Client: A loop glutamine sits at the heart of this site on BioD, the ATP-dependent dethiobiotin synthetase from Piscirickettsiaceae.

The target sequence is: MFDELLPTVDTFLNATDSATPNGFFITGTDTETGKSYTTCRIAEYLLQKRPGLVISPRKPIASGCLLQPDGRLLSEDADSVHSASQTPDDLETICPYRFKLPISPARAIAQAGADIRLNELVEACQAPQDRFRLVEGAGGLYSPLTPDADNLDLIQRLGLPVVLVVGNKLGCLNHALLTIRALETAKQPIALIVLNDLSDNADPENFTDLQSLVPYPCVHTPYHGYQGQL

The starting nanobody is: QLQLVESGGGLVQAGGSLRLSCTASGSIFRAGWFRQGPGKEREFVAYIRWSDGVTYYADSVKGRFTISRDNAKNTLYLQMNSLKSEDTAVYYCAALDSSGTWYKTVWGKGTRVTVSS

Co-folded model of the target and the binder:
Amino acid sequence: MFDELLPTVDTFLNATDSATPNGFFITGTDTETGKSYTTCRIAEYLLQKRPGLVISPRKPIASGCLLQPDGRLLSEDADSVHSASQTPDDLETICPYRFKLPISPARAIAQAGADIRLNELVEACQAPQDRFRLVEGAGGLYSPLTPDADNLDLIQRLGLPVVLVVGNKLGCLNHALLTIRALETAKQPIALIVLNDLSDNADPENFTDLQSLVPYPCVHTPYHGYQGQL
Amino acid sequence: QLQLVESGGGLVQAGGSLRLSCTASGSIFRAGWFRQGPGKEREFVAYIRWSDGVTYYADSVKGRFTISRDNAKNTLYLQMNSLKSEDTAVYYCAALDSSGTWYKTVWGKGTRVTVSS
């Protein structure tokens, strides 16, 4: 399903220096497009195809986290990818900045009086040189992450090729084209576009239309029920 | 250096069961089973993360195969139930060791499973 990602992984696995990209950035056209579900499916696929790969997933900042009995916050997205990636990393490393309210991360930072900026997110996304990163954004491409940065700013700082997740719903072709144009204007490489069905009655013609409108590889993921929606 | 020794292969009738074992001589981070049928590429069967036992299965074996580990014996298992002729393959134990060779999966020599119809 994600064969178009394998050349980047193979270049990383065969690299003798650190000049090659060591991950993907997973961003979306909006919130709830299936970024975490897609990240998990990519992790599972890459490990099946490349058994020597060690993945370091990153969800540097998350809002809408669940309060646990011990008083800590859990990101369901980070928890899911922790399992799916078979990673040696712990949840704190995957998602260090967690907020309870389901609001933009930038607003959550402000309301908490926290001093978290783009540099803190860039640092949170670092991994040992022998790890392949799967970095997941929050919201859509232009969604604020910190008071000083959105997802595009983080993508530019990390220098990772982008996997764009498009939620299959009415209007999704417009959302995809707007996002793709923003990435192209910023000269960010797009490795793959994933059309992810958000319901069992999602329009299958949107995939054919998307393929005809863009020069990038596209894949279509069928509706998976409620497990991957959060 | 991590070394892996498989056992438990053999001839079995369709619908039958087998249990494969893989004994490791070193530290394991992630372990799994792969298989190679006649004229086919090696394919993924199952993974287990050694630290907490989190598992993942190929769709073709989900519900029929169970991967497990015994930390005390440093041994990986594959319980194969409801075997089909399609399951005929050489089964390989695979592991990443925790000692630092992250680019290289260590492979066992394989154990043959033949499912007769």
């Amino acid at each position: 399903m994600f064969d178009e990602l394998l050349p980047t992984v193979d270049t990383f696995l065969n690299a003798t220096d650190s000049a090659t990209p060591n991950g993907f950035f997973i961003t979306g056209t909006d919130t709830e497009t299936g970024k975490s579900y897609t990240t998990c499916r990519i992790a599972e696929y890459l490990l099946q195809k490349r058994p020597g790969l060690v993945i370091s997933p990153r969800k540097p900042i998350a809002s809408g986290c669940l309060l646990q009995p011990d008083g800590r916050l859990l990101s369901e997205d980070a928890d899911s990818v922790h399992s799916a990636s078979q990673t040696p990393d712990d949840l704190e490393t995957i998602c260090p900045y967690r907020f309870k309210l389901p609001i933009s991360p930038a607003r959550a930072i402000a309301q908490a009086g926290a001093d978290i900026r783009l540099n803190e997110l860039v640092e949170a996304c670092q991994a040992p040189q022998d790890r392949f990163r799967l970095v997941e954004g929050a919201g859509g491409l232009y969604s604020p992450l910190t008071p000083d940065a959105d997802n595009l700013d983080l993508i530019q700082r990390l220098g990772l090729p982008v996997v764009l997740v498009v939620g299959n719903k009415l209007g999704c072709l417009n959302h995809a084209l707007l996002t793709i144009r923003a990435l192209e204007t910023a000269k960010q490489p797009i490795a793959l576009i994933v059309l992810n069905d958000l319901s069992d009655n999602a329009d299958p013609e949107n995939f054919t239309d998307l393929q005809s409108l863009v020069p990038y590889p596209c894949v279509h993921t069928p509706y998976h029920g409620y497990q991957g929606q959060l | 250096q991590l070394q892996l020794v498989e056992s438990g292969g053999g001839l079995v009738q369709a619908g039958g069961s087998l249990r494969l074992s893989c004994t490791a001589s070193g530290s394991i981070f992630r372990a799994g089973w792969f298989r190679q049928g006649p004229g086919k590429e090696r394919e993924f069967v199952a993974y287990i993360r050694w630290s907490d036992g989190v598992t993942y299965y190929a769709d073709s074996v989900k519900g029929r195969f169970t991967i497990s580990r015994d930390n005390a014996k440093n041994t990986l298992y594959l319980q194969m139930n409801s075997l089909k002729s399609e399951d005929t393959a050489v089964y390989y134990c695979a592991a990443l060791d925790s000692s630092g060779t992250w680019y290289k999966t260590v492979w066992g020599k394989g154990t043959r499973v033949t499912v007769s119809s």

Consultant: That is the target's Gln86, numbering sequentially along each chain rather than by an antibody scheme. The site also includes a loop at Pro51 and Gly52, and helical stretches around Glu44 and His82. Every structure and outcome here is a computational prediction, with nothing measured.

Client: Would you keep or drop a nanobody mutant with Val54 to Asn and Trp102 to Lys?

Consultant: Keep it; predicted binding improves, making it the running best. Like the valine, Asn54 rests against the target's Ser83 and hydrogen-bonds to Gln86 through its own backbone. Trp102 lies against the target's Val54 and bonds to Asp130, whereas Lys102 only grazes Asp130. The binder's Tyr103 now meets the target's Val54, perhaps using the vacated room, though neither mutation can take sole credit.

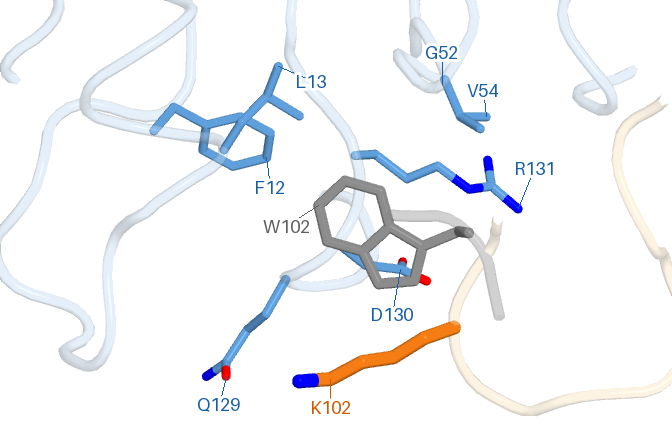
Trp102 to Lys near the target's Val54, Asp130 and Arg131, with the old side chain gray, the new one orange and target residues blue. Only one of the repeated predictions is pictured each time, with dashes for its possible hydrogen bonds; some don't hold up in repeat predictions, and the text doesn't count them.

Client: Predict the consequence of Tyr47 to Ser and Arg49 to Tyr for target engagement.

Consultant: Much weaker engagement is expected. In the running best, Tyr47 bonds to the backbone of the target's Leu47 and leans on Leu47 and Pro51. Arg49 bonds to the target's backbone at His82 and Thr87 and lies along Gln86. The mutant has no reliable placement, plausibly because serine is too small to cover that patch and tyrosine cannot reproduce arginine's hydrogen bonds.

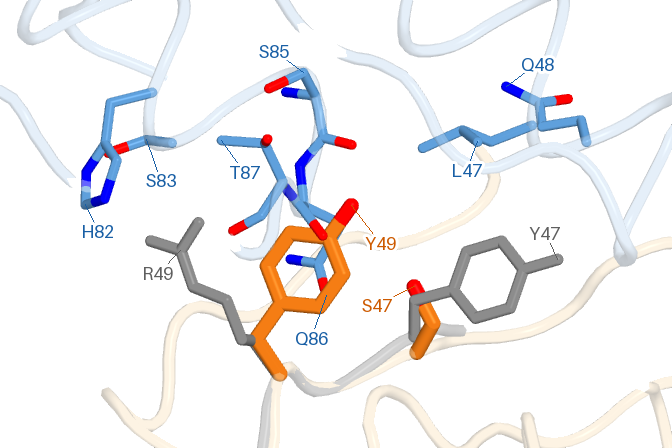
Tyr47 to Ser and Arg49 to Tyr, overlaid on the earlier pose beside the target's Leu47, His82 and Thr87.

Client: What do Tyr56 to Arg and Thr101 to Phe do to the strength of the complex?

Consultant: They are predicted to weaken it greatly. Tyr56 lies against the target's Glu44 and Gln48, hydrogen-bonding to the latter, while Thr101 just brushes Asp130. Arginine might seem a natural partner for that glutamate, but no dependable complex emerges. Either its charge or the bulk of Phe101 could be responsible.

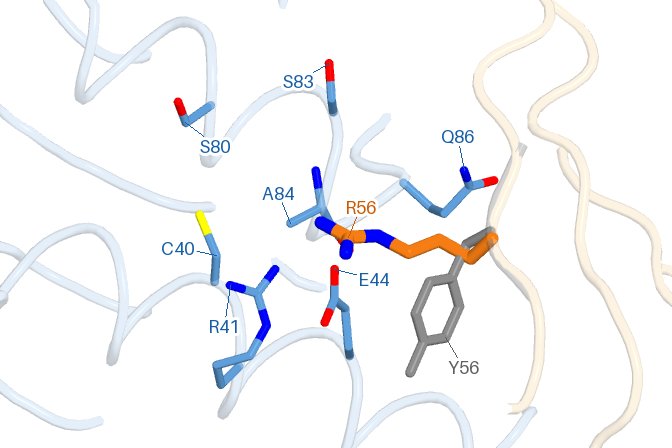
Tyr56 to Arg, overlaid on the earlier pose near the target's Arg41, Glu44 and Gln86.

Client: How would you characterise the impact of Thr101 to Gln and Tyr103 to Asp on the bound state?

Consultant: The modelled bound state is severely destabilised, leaving its geometry uncertain. Thr101 makes little contact, but Tyr103 covers the target's Val54 and Asp130 and bonds to Arg131. Aspartate removes the ring and would bring negative charge close to Asp130, so it is the likelier culprit.

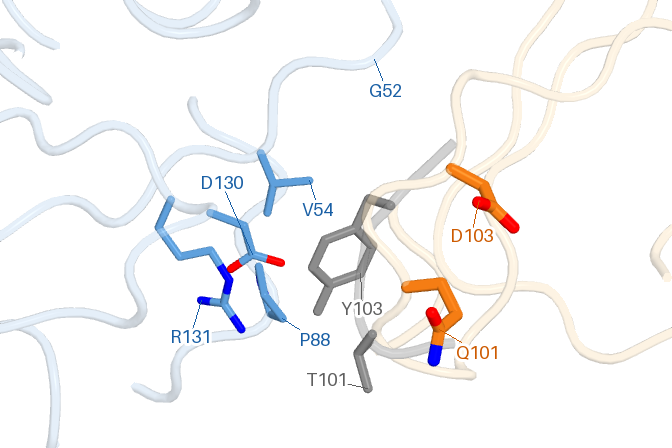
Thr101 to Gln and Tyr103 to Asp, overlaid on the earlier pose by the target's Val54, Asp130 and Arg131.

Client: Classify binding after Arg30 to Ser and Arg49 to Ile as increased, decreased or unchanged.

Consultant: Sharply decreased, in the prediction. Arg30 bonds to the target's backbone at Pro51 and Leu53 and flanks Gln86, as Arg49 also does. Arginine suits exposed backbone carbonyls because it carries hydrogen-bond donors on a long arm. Serine lacks the reach and isoleucine the donors, which may explain why no convincing fit appears.

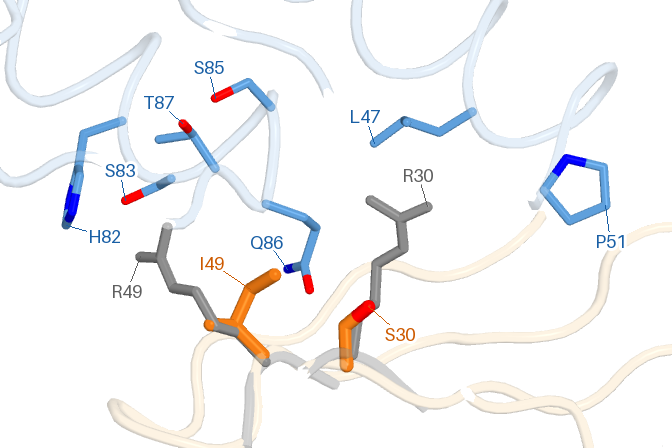
Arg30 to Ser and Arg49 to Ile, overlaid on the earlier pose around the target's Pro51, His82 and Gln86.

Client: Would you keep or drop Arg49 to Ser with Leu96 to Phe?

Consultant: Drop it; computed binding suffers badly, and the new contacts are unclear. Leu96 only skims the target's Pro51, Gly52 and Val54. A larger ring might fill that space, but any gain apparently fails to offset losing the Arg49 hydrogen bonds.

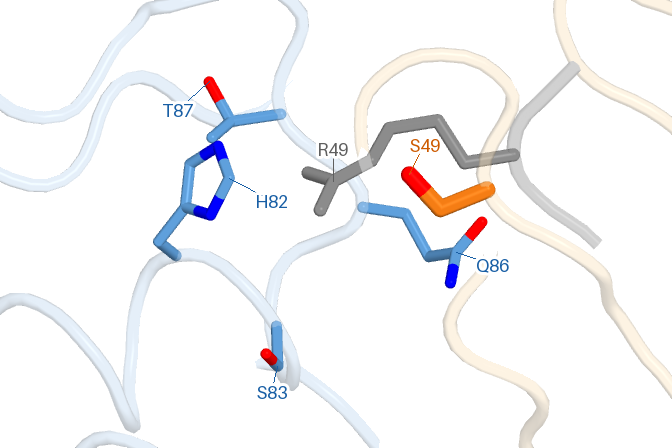
Arg49 to Ser, overlaid on the earlier pose facing the target's His82, Gln86 and Thr87.

Client: What do you predict for engagement with Arg49 to Ala and Lys102 to Arg?

Consultant: Far weaker predicted engagement, with no trustworthy arrangement. Alanine cannot reach the backbone groups that Arg49 holds. An arginine at position 102, where lysine hardly meets the target's Asp130, seems to be no compensation.

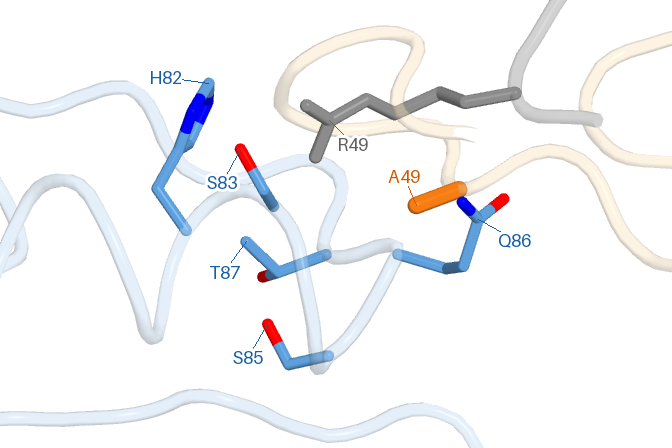
Arg49 to Ala, overlaid on the earlier pose near the target's His82, Ser83 and Thr87.

Client: What happens to the strength of the complex with Arg49 to His and Asn54 to Thr?

Consultant: Its modelled strength falls steeply, and the placement becomes doubtful. Asn54 bonds to the target's Gln86 through its backbone, which threonine could also do. Suspicion therefore falls on histidine, which can donate hydrogen bonds but is much shorter than arginine.

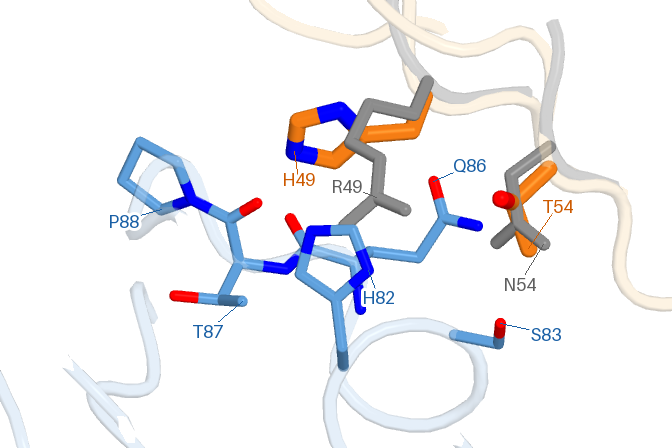
Arg49 to His and Asn54 to Thr, overlaid on the earlier pose beside the target's His82, Ser83 and Gln86.

Client: How does the bound state respond to Arg49 to Lys and Asn54 to Ser?

Consultant: It is predicted to be heavily destabilised, with no contacts firm enough to describe. Lysine keeps the charge but lacks the flat, branched tip that can bridge the target's His82 and Thr87. Charge alone seems insufficient, although Ser54 may also give up contact with the target's Ser83.

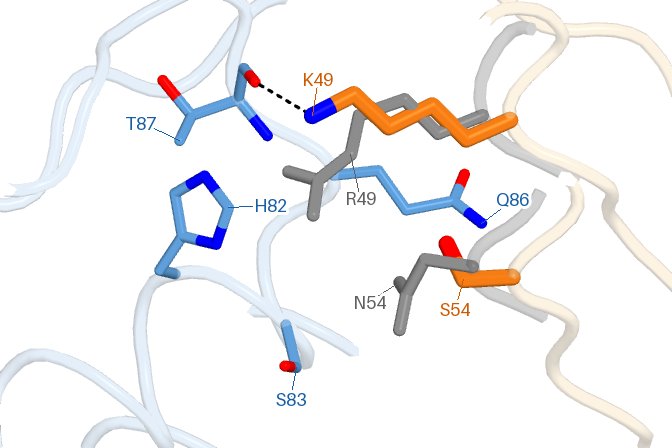
Arg49 to Lys and Asn54 to Ser, with the target's His82, Ser83, Gln86 and Thr87.

Client: Is binding increased, decreased or unchanged by Arg30 to Leu and Leu96 to Val?

Consultant: Predicted binding is greatly decreased. Even with Arg49 intact, the mutant finds no clear seat. Leucine cannot replace the hydrogen bonds from Arg30 to the target's Pro51 and Leu53, and valine shortens a side chain that scarcely reaches that loop. Both could contribute.

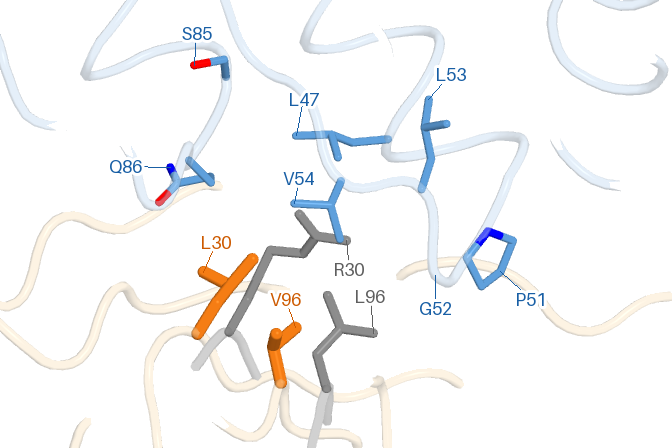
Arg30 to Leu and Leu96 to Val by the target's Pro51, Gly52 and Leu53.

Client: Would you keep or drop Tyr56 to Phe with Thr101 to Ile?

Consultant: Keep it; computed binding improves, and this becomes the running best. Phe56 still rests on the target's Glu44 and Gln48, so the lost hydrogen bond to Gln48 looks dispensable. Ile101, like threonine, only brushes the target's Asp130. These contacts don't explain the gain.

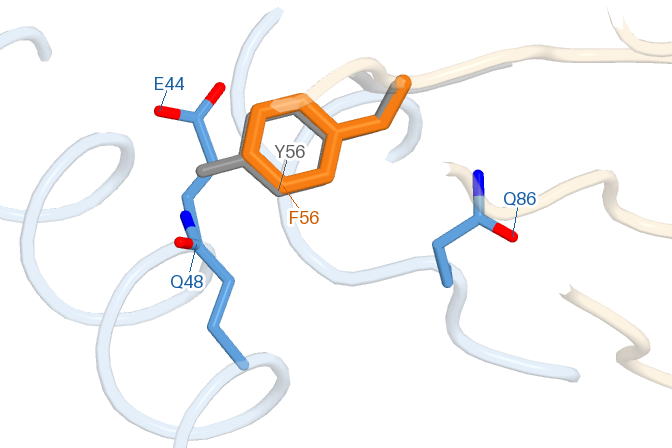
Tyr56 to Phe beside the target's Glu44, Gln48 and Gln86.

Client: Predict how Arg49 to Asn and Phe56 to Tyr affect engagement.

Consultant: Expect far weaker engagement than the running best, with no settled orientation. Tyrosine at 56 fits against the target's Glu44 and Gln48 in earlier designs. That points toward Asn49, which is polar but probably too short to span the target's His82 and Thr87.

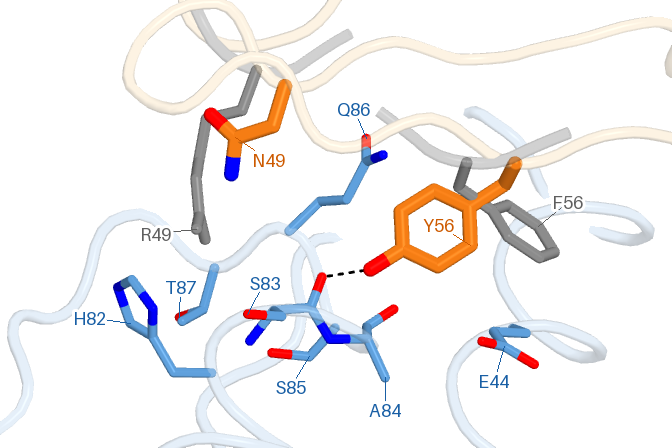
Arg49 to Asn and Phe56 to Tyr, with the target's Glu44, His82 and Thr87.

Client: What do Ile48 to Leu and Arg49 to Asn do to the complex?

Consultant: They weaken it drastically in the prediction, leaving the interface undefined. Ile48 has only glancing contact with the target's Gln86, and leucine is a conservative replacement. Losing arginine's hydrogen bonds is again the simpler explanation.

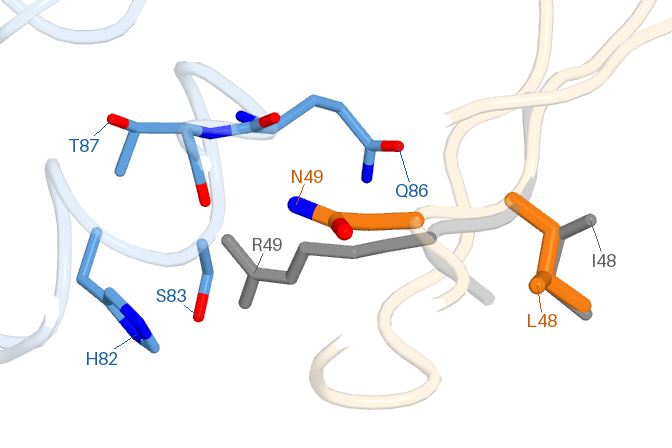
Ile48 to Leu and Arg49 to Asn, overlaid on the earlier pose near the target's His82, Gln86 and Thr87.

Client: How would you characterise the bound state with Phe56 to Met and Thr105 to Glu?

Consultant: The modelled bound state is greatly stabilised, so both mutations carry forward. Met56 stays against the target's Glu44 but leaves Gln48. Glu105 retains threonine's hydrogen bond to the backbone of the target's Gly52 and adds close contact with Pro51 and Gly52. Meanwhile, Tyr103 stops leaning on the target's Asp130. Glutamate's length may suit the loop, or methionine's flexibility may ease the fit, but their contributions cannot be separated.

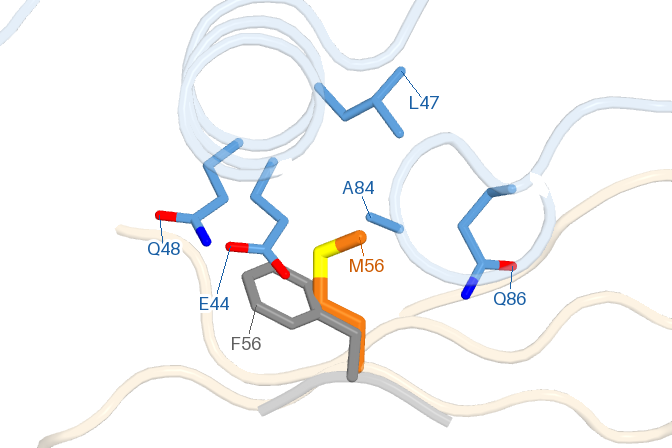
Phe56 to Met near the target's Glu44, Leu47 and Gln48.

Client: Which design ranks highest overall?

Consultant: That mutant, which is predicted to bind far better than the start. It carries Val54 to Asn, Tyr56 to Met, Thr101 to Ile, Trp102 to Lys and Thr105 to Glu.

Its sequence is: QLQLVESGGGLVQAGGSLRLSCTASGSIFRAGWFRQGPGKEREFVAYIRWSDGNTMYADSVKGRFTISRDNAKNTLYLQMNSLKSEDTAVYYCAALDSSGIKYKEVWGKGTRVTVSS

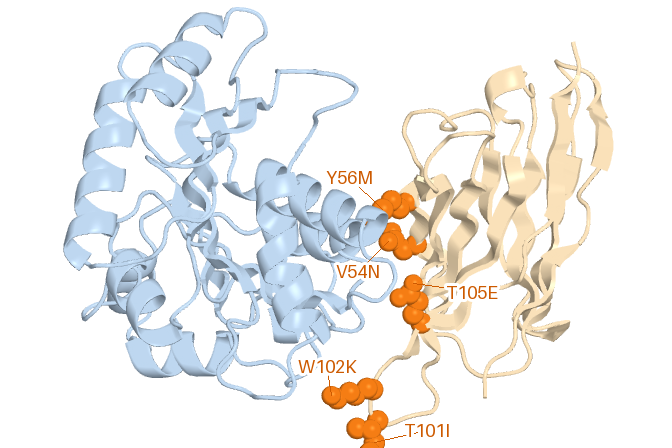
The whole final complex, with the target pale blue, the binder pale orange and side chains that differ from the start as orange spheres.

Client: So what does this target want from a binder?

Consultant: The predictions favor hydrogen bonds to its exposed backbone. The binder's Arg49 holds His82 and Thr87, its Arg30 holds Pro51 and Leu53, and both flank Gln86. Its Tyr47, Asn54 and Glu105 bond to the target's backbone at Leu47, Ser83 and Gly52, respectively.

Around those bonds, they favor aromatic cover: the binder's Phe34 and Trp107 on Pro51, and its Tyr103 on the target's Val54 and Pro88. Position 56 fares best with a nonpolar side chain, and 102 needs no ring.

They disfavor replacing either arginine, even with lysine at 49, as well as serine at 47, arginine at 56 and aspartate at 103. Because every mutant pairs two mutations, each of these single-position preferences remains an inference.